Swaps in a minibinder against the toxin RelE

The binder covers a largely hydrophobic patch where helices meet an exposed strand edge on the addiction module toxin RelE from an Actinomycetota bacterium. Aromatic side chains fill the middle of this surface, with charged ones at its margins. Structures and outcomes here all come from prediction, with no affinity ever measured.

Target sequence: MPSLIQYLEDFNGETPFIRWFFESLTQEEQDFVDFVLDGVLSSSGIDLLSGNWLKDLGDNLYQLRLRILGSDGRARILLRVFLTFFPNDEILIISGYCKLRNPGSANQKFEIDRAKQLLKQWKSKSDTMWNPT

Starting binder, 94 residues: MSKVEKFLDFMKKNPDYQFILVFKDGSKAFVQYFKDGKYFVAYIDENGEPAFKIVSRKELEDYLEKNKDNAKIEFVYSSSGSSSDDDLKDFRLN

Structure prediction before any mutation:
């Protein structure tokens, strides 16, 4: 049974992942991301945790590493997609970045911290909606 | 036409369908028709790392022929798809 995929909206109603997808990715990269999200991630959902498909970053935050190989077997594209899982098998896509265009551990740390902050803000907004007292 | 070739044709006719190859060791690969005679493949490489490729039909054919005794096909309907498991029950790679 496929998992529903949702995209995180920030306080301004912007969707950081969708903006990055259309503004920063080539058509080939977009096609790969579509395959992975609509295929691999949606079809297997939380079962991907039992394989090596996702890196656990703690606190229900996961990183999907899209290592896209060229015809010579070398990685041509390195994308990172941050996501979380809900109990009802829904998937919340938080943000993404291109590692090859933004290399180095400092950029990786920045992007992980940004994903954590986006998720924290989203949870705060959602808790407000669920706790009207 | 070989069973593998029939499967590749089925994938091309159903580009919205995702297919999962489940190996005897429980590992998985994901395949889907892309366009222009090419296919998406996602798998776990020999180092345990996820890898993603676009491959030619011939490359995917060779991969499936090599692994036909070690893999079982499962599929997941696309969000728009209506095909049942019955459509795939006869797709054995060997």
């Amino acid at each position: 049974m496929p998992s529903l995929i949702q995209y995180l909206e920030d306080f301004n109603g912007e969707t950081p992942f969708i903006r990055w997808f259309f503004e920063s990715l080539t058509q080939e990269e977009q096609d790969f991301v579509d395959f992975v999200l609509d295929g691999v991630l949606s079809s297997s959902g939380i079962d991907l945790l039992s394989g090596n498909w996702l890196k656990d970053l703690g606190d229900n935050l996961y990183q999907l590493r899209l290592r896209i190989l060229g015809s010579d077997g070398r990685a041509r594209i390195l994308l990172r997609v941050f996501l979380t899982f809900f109990p009802n098998d829904e998937i919340l896509i938080i943000s993404g970045y291109c590692k090859l265009r933004n290399p180095g551990s400092a950029n990786q740390k920045f992007e992980i911290d940004r994903a954590k902050q986006l998720l924290k803000q989203w949870k705060s907004k959602s808790d407000t909606m669920w706790n009207p007292t | 036409m070989s069973k593998v070739e029939k499967f590749l044709d089925f994938m091309k006719k159903n580009p919205d369908y995702q297919f999962i190859l489940v190996f005897k060791d429980g590992s998985k690969a994901f395949v889907q028709y892309f366009k222009d005679g090419k296919y998406f493949v996602a798998y776990i490489d020999e180092n345990g790392e996820p890898a993603f490729k676009i491959v030619s039909r011939k490359e995917l054919e060779d991969y499936l022929e090599k692994n036909k005794d070690n893999a079982k096909i499962e599929f997941v309907y696309s969000s728009s798809g209506s095909s049942s498991d019955d459509d795939l029950k006869d797709f054995r790679l060997n």

The binder presents a sheet to this patch. On its fourth strand, Phe52 sits among target Phe32, Val36, Trp53, Leu66, Arg67 and Ile68, and pairs backbone to backbone with target Arg67 and Leu69. Each variant is made from, and compared with, the template, meaning the best design so far. Swapped residues always belong to the binder.

Phe30 to Ile, on the second strand, is predicted to be very harmful. The phenylalanine rests against target Val40 and Trp53, whereas the isoleucine variant has no reliably modelled placement. A shorter, branched side chain probably cannot fill the space that the ring spans. The starting design remains the template.

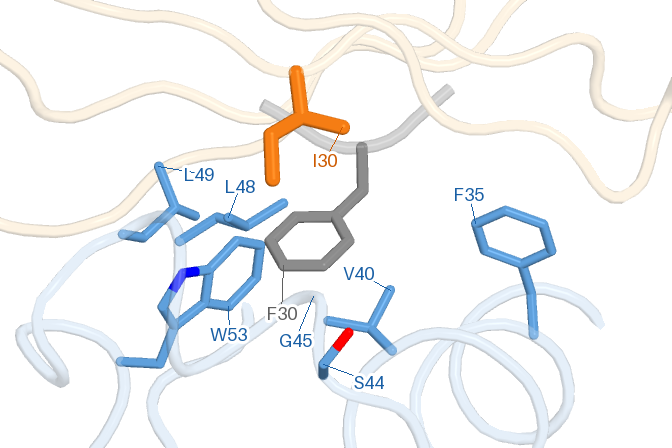
Phe30 to Ile near target Phe35, Val40, Leu48 and Trp53, with the old side chain gray, the new one orange and target residues blue. Dashes in these pictures mark polar contacts in a single prediction; the description keeps to bonds found in a majority of the models.

Gln32 to Tyr and Ile44 to Arg come together, on the second and third strands, and predicted affinity decreases sharply. In the template, the glutamine lies on target Phe35 and the isoleucine on target Asn52 and Trp53. The variant yields no trustworthy complex and is dropped. Either larger side chain could crowd the interface, but their effects cannot be separated.

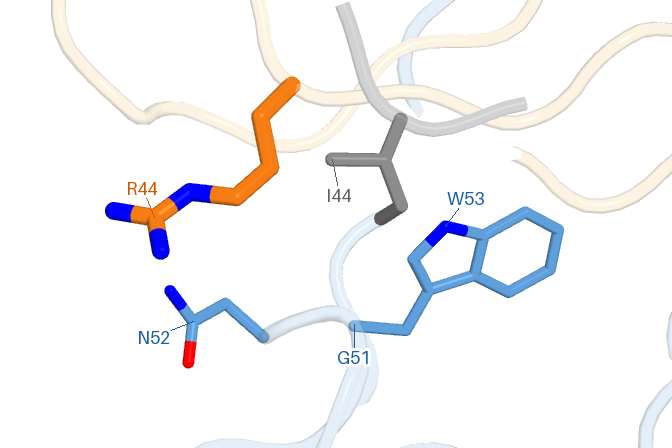
Ile44 to Arg beside target Gly51, Asn52 and Trp53.

With Asp45 to Asn, on the third strand, predicted affinity decreases greatly. The aspartate forms a salt bridge with target Arg67, while the neutral amide finds no lasting partner. The binder shifts, losing the backbone hydrogen bond from its Pro50 to target Arg67 and some packing on target Ile68 and Leu69. As the two side chains are similar in size, the lost charge is a likely cause. Asp45 stays.

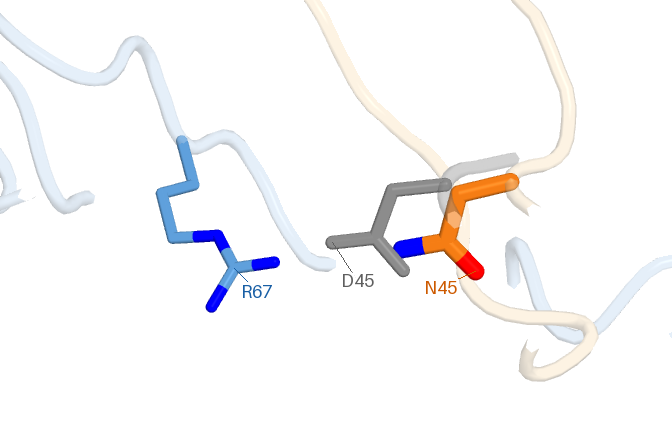
Asp45 to Asn with target Arg67.

Phe52 to Tyr is predicted to be helpful. The ring keeps its hydrophobic neighbours and the backbone pairing holds, although packing on target Arg67 lapses. Binder Glu49 gains a backbone hydrogen bond to that arginine, and binder Lys53 leaves target Leu69. The new hydroxyl has no evident partner, so any benefit may come from a small resettling of the strand. This variant becomes the template.

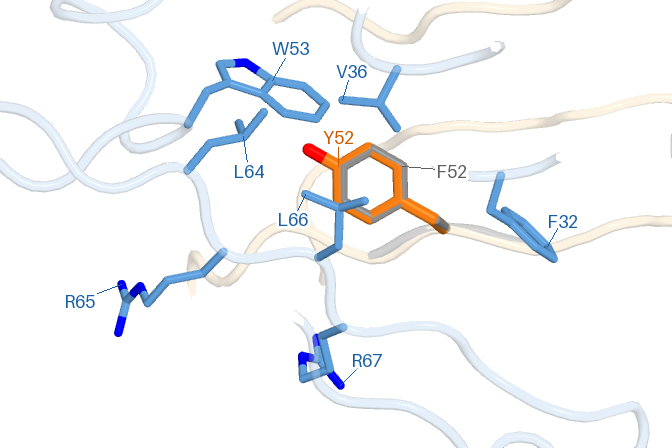
Phe52 to Tyr among target Phe32, Val36, Trp53, Leu66 and Arg67.

Ala42 to Ser, on the third strand, brings a large decrease in predicted affinity. The alanine methyl fits against target Phe35 and Trp53, and with serine the binder cannot be placed with any certainty. Burying a hydroxyl between two aromatic rings plausibly strips it of water without supplying a good hydrogen bond. The alanine is retained.

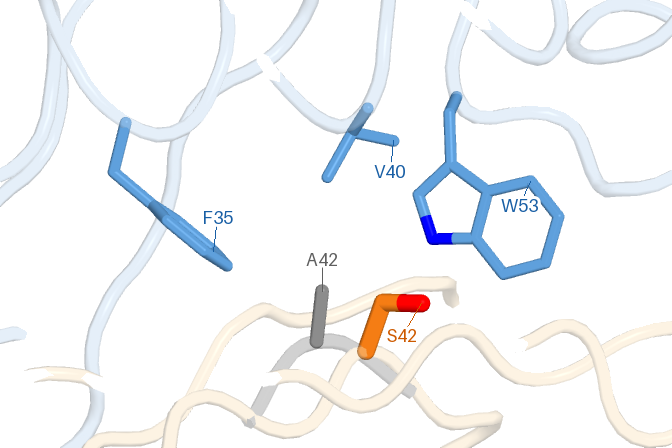
Ala42 to Ser near target Phe35, Val40 and Trp53.

Tyr43 to Phe, one position along, is predicted to be harmless. The tyrosine only grazes target Trp53 and Leu69, and the phenylalanine settles more fully on that leucine without a net benefit. The hydroxyl seems dispensable, but the template keeps it.

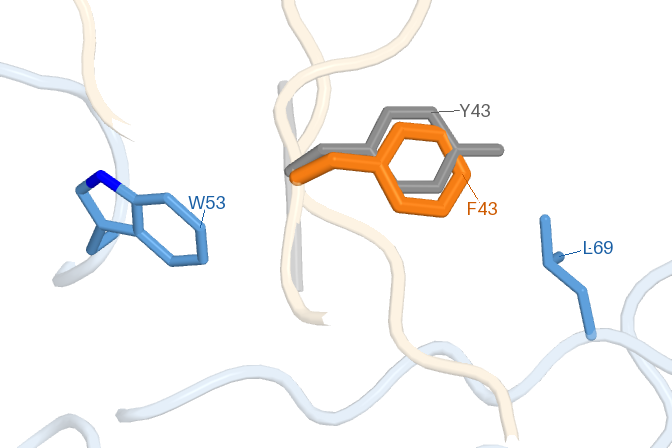
Tyr43 to Phe beside target Trp53 and Leu69.

Ser78 to Ala, in a loop, leaves predicted affinity about level. Neither side chain engages the target consistently, and the swap is not kept.

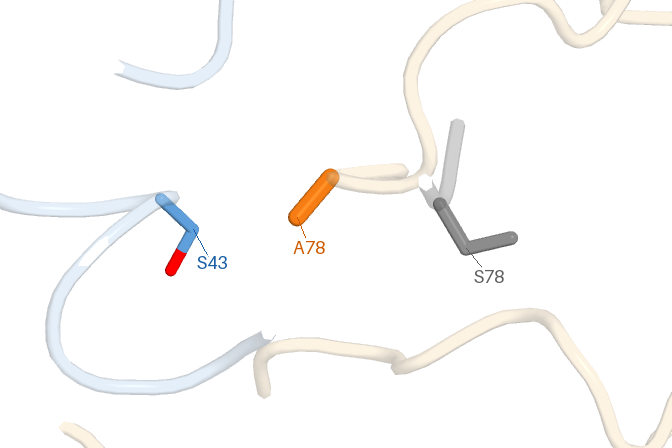
Ser78 to Ala with target Ser43, the old binder overlaid on the new pose.

When Ile44 to Gln on the third strand is paired with Ile54 to Leu on the fourth, predicted affinity increases. The glutamine preserves packing on target Trp53 and adds a hydrogen bond to the backbone of target Gly51, which isoleucine cannot make. Leu54 lies against target Phe32 as its predecessor does. The added bond or a better leucine fit could be responsible, since neither swap is tested alone. Both enter the template.

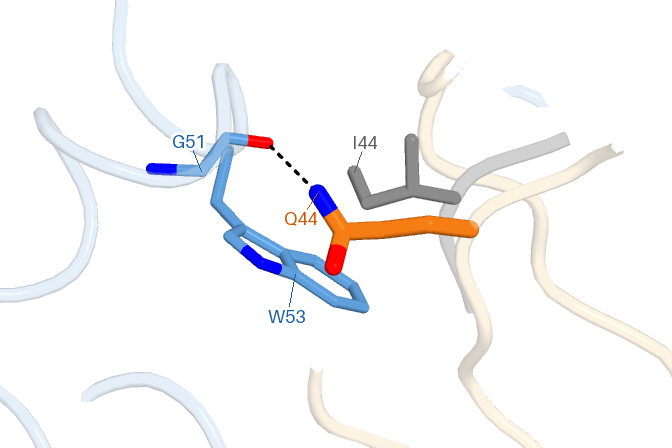
Ile44 to Gln beside target Gly51 and Trp53.

Val41 to Leu, on the third strand, increases predicted affinity. Both side chains merely brush target Phe35, so local contacts do not explain the gain. Elsewhere, binder Lys28 gains a hydrogen bond to target Ser44, and binder Gln18 trades its contacts with target Phe35 and Val40 for packing on target Asp38, suggesting an indirect effect. Leu41 is carried forward.

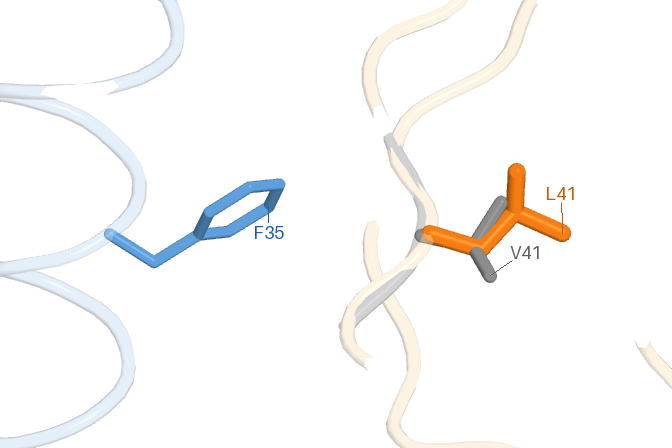
Val41 to Leu with target Phe35.

Phe34 to Arg, on the second strand, together with Asp45 to Trp is predicted to be harmful. The arginine keeps the packing on target Asp31 and adds a salt bridge to it. The tryptophan lies on target Arg67 and Leu69 but gives up the salt bridge to Arg67, and binder Glu49 loses its backbone bond there too. This resembles the asparagine result, though either swap could be at fault. Neither is adopted.

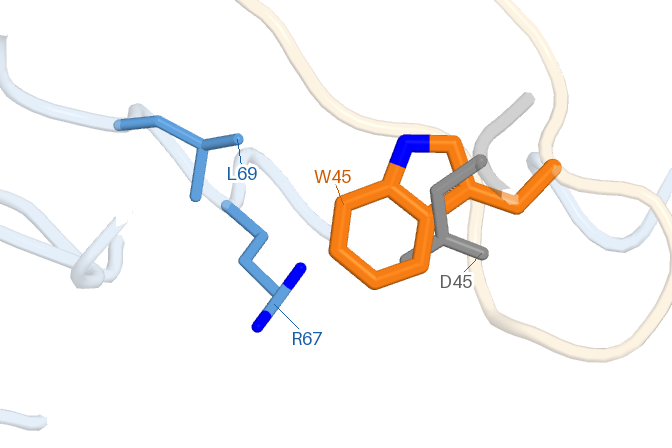
Asp45 to Trp beside target Arg67 and Leu69.

Val31 to Thr, on the second strand, makes little difference to predicted affinity. These similarly shaped residues both scarcely reach target Phe35, so the hydroxyl probably avoids burial in the interface. The template is unchanged.

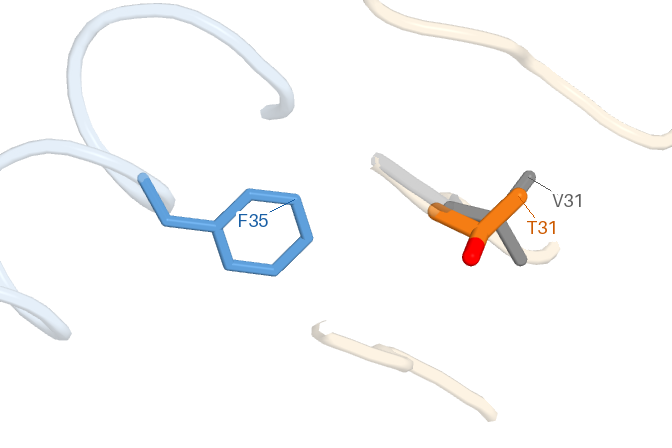
Val31 to Thr with target Phe35.

Ser78 to Glu is predicted to be harmless. Like serine and alanine, glutamate makes no persistent contact with the target, and this loop position appears indifferent to the added charge. Serine stays.

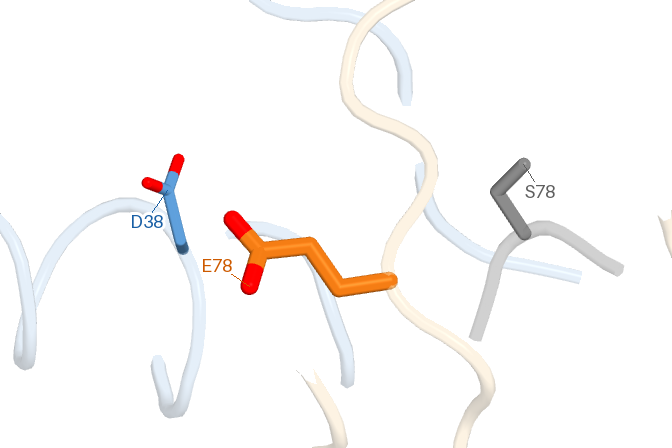
Ser78 to Glu with target Asp38, the old binder superimposed on the new pose.

After Glu5 to Lys, in the first helix, predicted affinity is essentially unchanged. Both side chains lie away from the target, presumably too far for the charge reversal to matter. The swap is set aside.

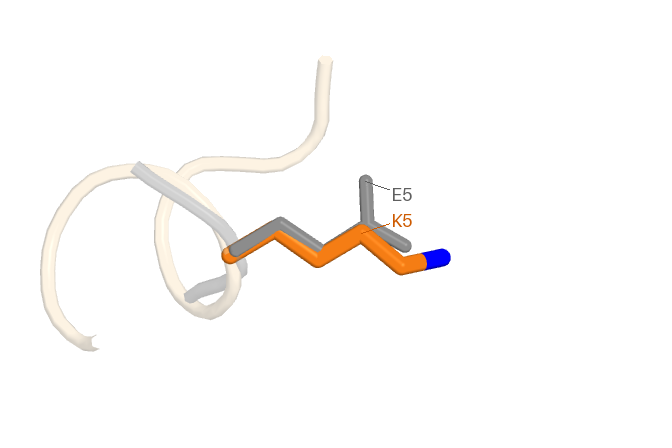
Glu5 to Lys, with no target residue near enough to draw.

Tyr77 to Lys, on the fifth strand, is predicted to be helpful. The tyrosine has no regular partner, and the lysine makes only glancing contact with target Pro2. The gain may instead arise on the binder's first strand, where Gln18 and Ile20 now meet target Ser43 and Gln18 hydrogen bonds to the backbone of target Gly39. The bonds from binder Lys28 to target Ser44 and binder Gln44 to target Gly51 disappear, so neither looks essential. Lys77 joins the template.

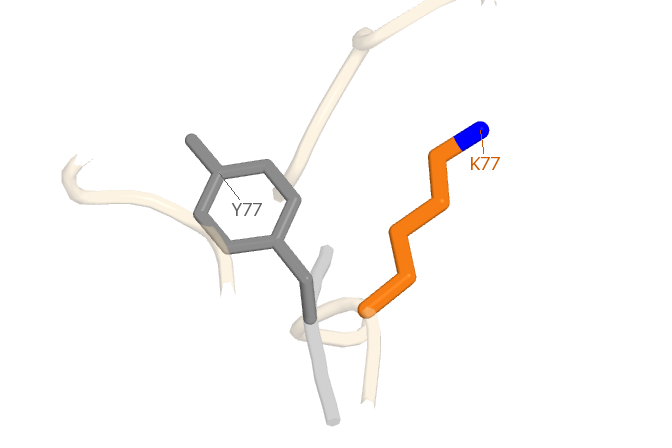
Tyr77 to Lys, with no target residue within drawing range.

Tyr52 to Phe, combined with Leu88 to Phe in a loop, leaves predicted affinity much the same. Phe52 reproduces the tyrosine's packing and backbone pairing, while position 88 stays clear of the target with either residue. Tyrosine's earlier advantage may depend on its surroundings, or the loop swap may mask its loss. The template keeps Tyr52 and Leu88.

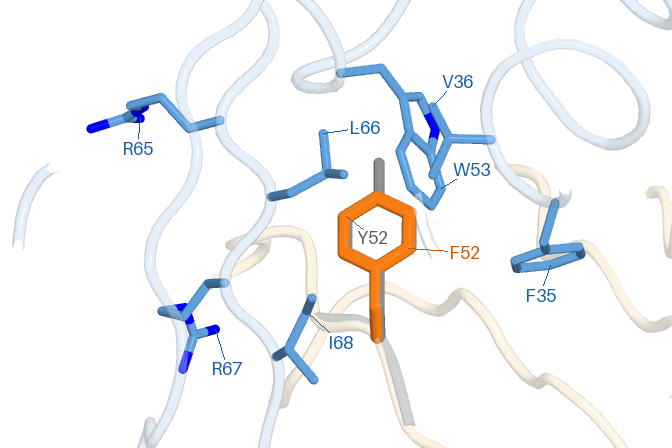
Tyr52 to Phe among target Val36, Trp53, Leu66, Arg67 and Ile68.

Phe40 to Val with Leu41 to Phe, both on the third strand, is predicted to be strongly harmful. Phe40 spans target Asp31, Phe32 and Phe35, but valine reaches only the last. Phe41 loses the leucine's faint touch on that same ring, and binder Phe30 parts from target Ser44 and Leu48. Reduced coverage of the target helix is a plausible cause, though the swaps are not isolated. Both are discarded.

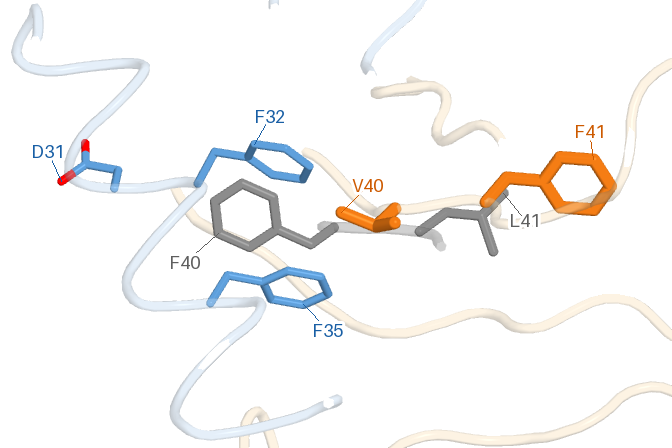
Phe40 to Val and Leu41 to Phe near target Asp31, Phe32 and Phe35.

For Phe40 to Met plus Ala42 to Pro, predicted affinity decreases steeply. Methionine holds target Phe32 and Phe35 but loses Asp31, and proline holds target Trp53 but loses Phe35. The binder moves, and its Lys35 gains a salt bridge to target Asp31 as its first strand leaves target Asp38 and Ser43. Proline lacks a backbone amide hydrogen and may distort the sheet, and the missing ring may add to the damage. The template stands.

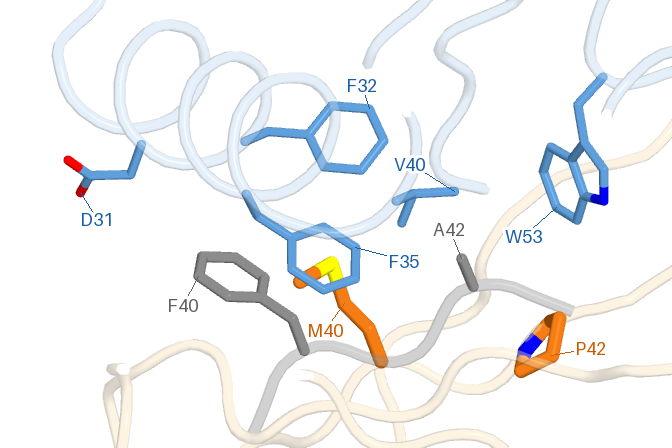
Phe40 to Met and Ala42 to Pro near target Asp31, Phe32, Phe35 and Trp53.

Ala51 to His, on the fourth strand, is predicted to be harmless. Both residues lean on target Leu69. Target Arg67 loses its salt bridge with binder Asp45 and its backbone bonds with binder Glu49 and Pro50. Meanwhile, binder Phe30 reaches target Phe35 and binder Gln44 hydrogen bonds to target Trp53, which may compensate. The swap is not taken up.

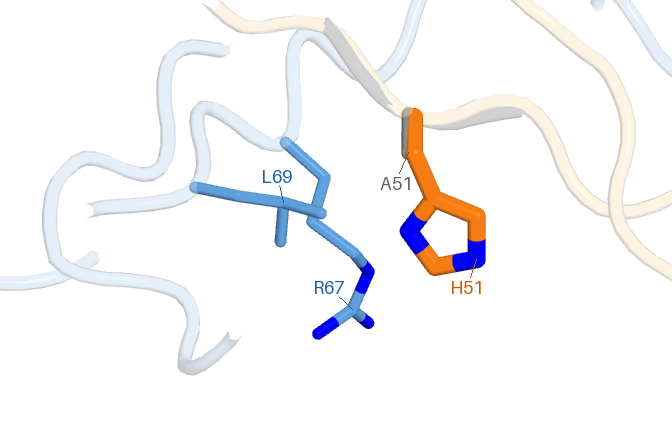
Ala51 to His beside target Arg67 and Leu69.

The best design overall carries Val41 to Leu, Ile44 to Gln, Phe52 to Tyr, Ile54 to Leu and Tyr77 to Lys. It is predicted to bind far better than the start, and its interface is modelled with confidence.

Final binder: MSKVEKFLDFMKKNPDYQFILVFKDGSKAFVQYFKDGKYFLAYQDENGEPAYKLVSRKELEDYLEKNKDNAKIEFVKSSSGSSSDDDLKDFRLN

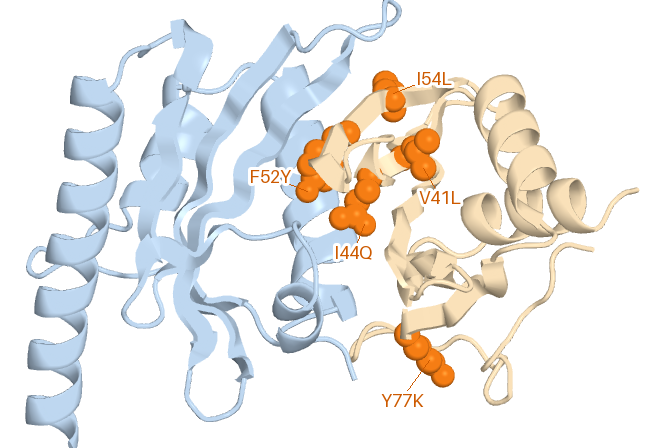
The whole final complex, with the target pale blue, the binder pale orange and side chains that differ from the start as orange spheres.

Against this target, the predictions favor a sheet that covers target Phe32, Phe35 and Trp53 and pairs its edge with the backbone of target Arg67 and Leu69. On the binder, they favor phenylalanine at 30, a small nonpolar alanine at 42 and an aromatic ring at 52, where tyrosine does at least as well as phenylalanine. Aspartate is preferred at 45, opposite target Arg67, although other contacts may make up for that salt bridge. Phenylalanine at 40, glutamine at 44 and leucine at 54 are supported only by paired swaps. Leucine at 41 and lysine at 77 appear to help indirectly, while positions 5, 31, 43, 51 and 78 tolerate the swaps tried. The predictions argue against shrinking the ring at 30, making 42 polar or neutralizing 45 and, less certainly, against removing the ring at 40, placing proline at 42 or enlarging 32 and 44 together.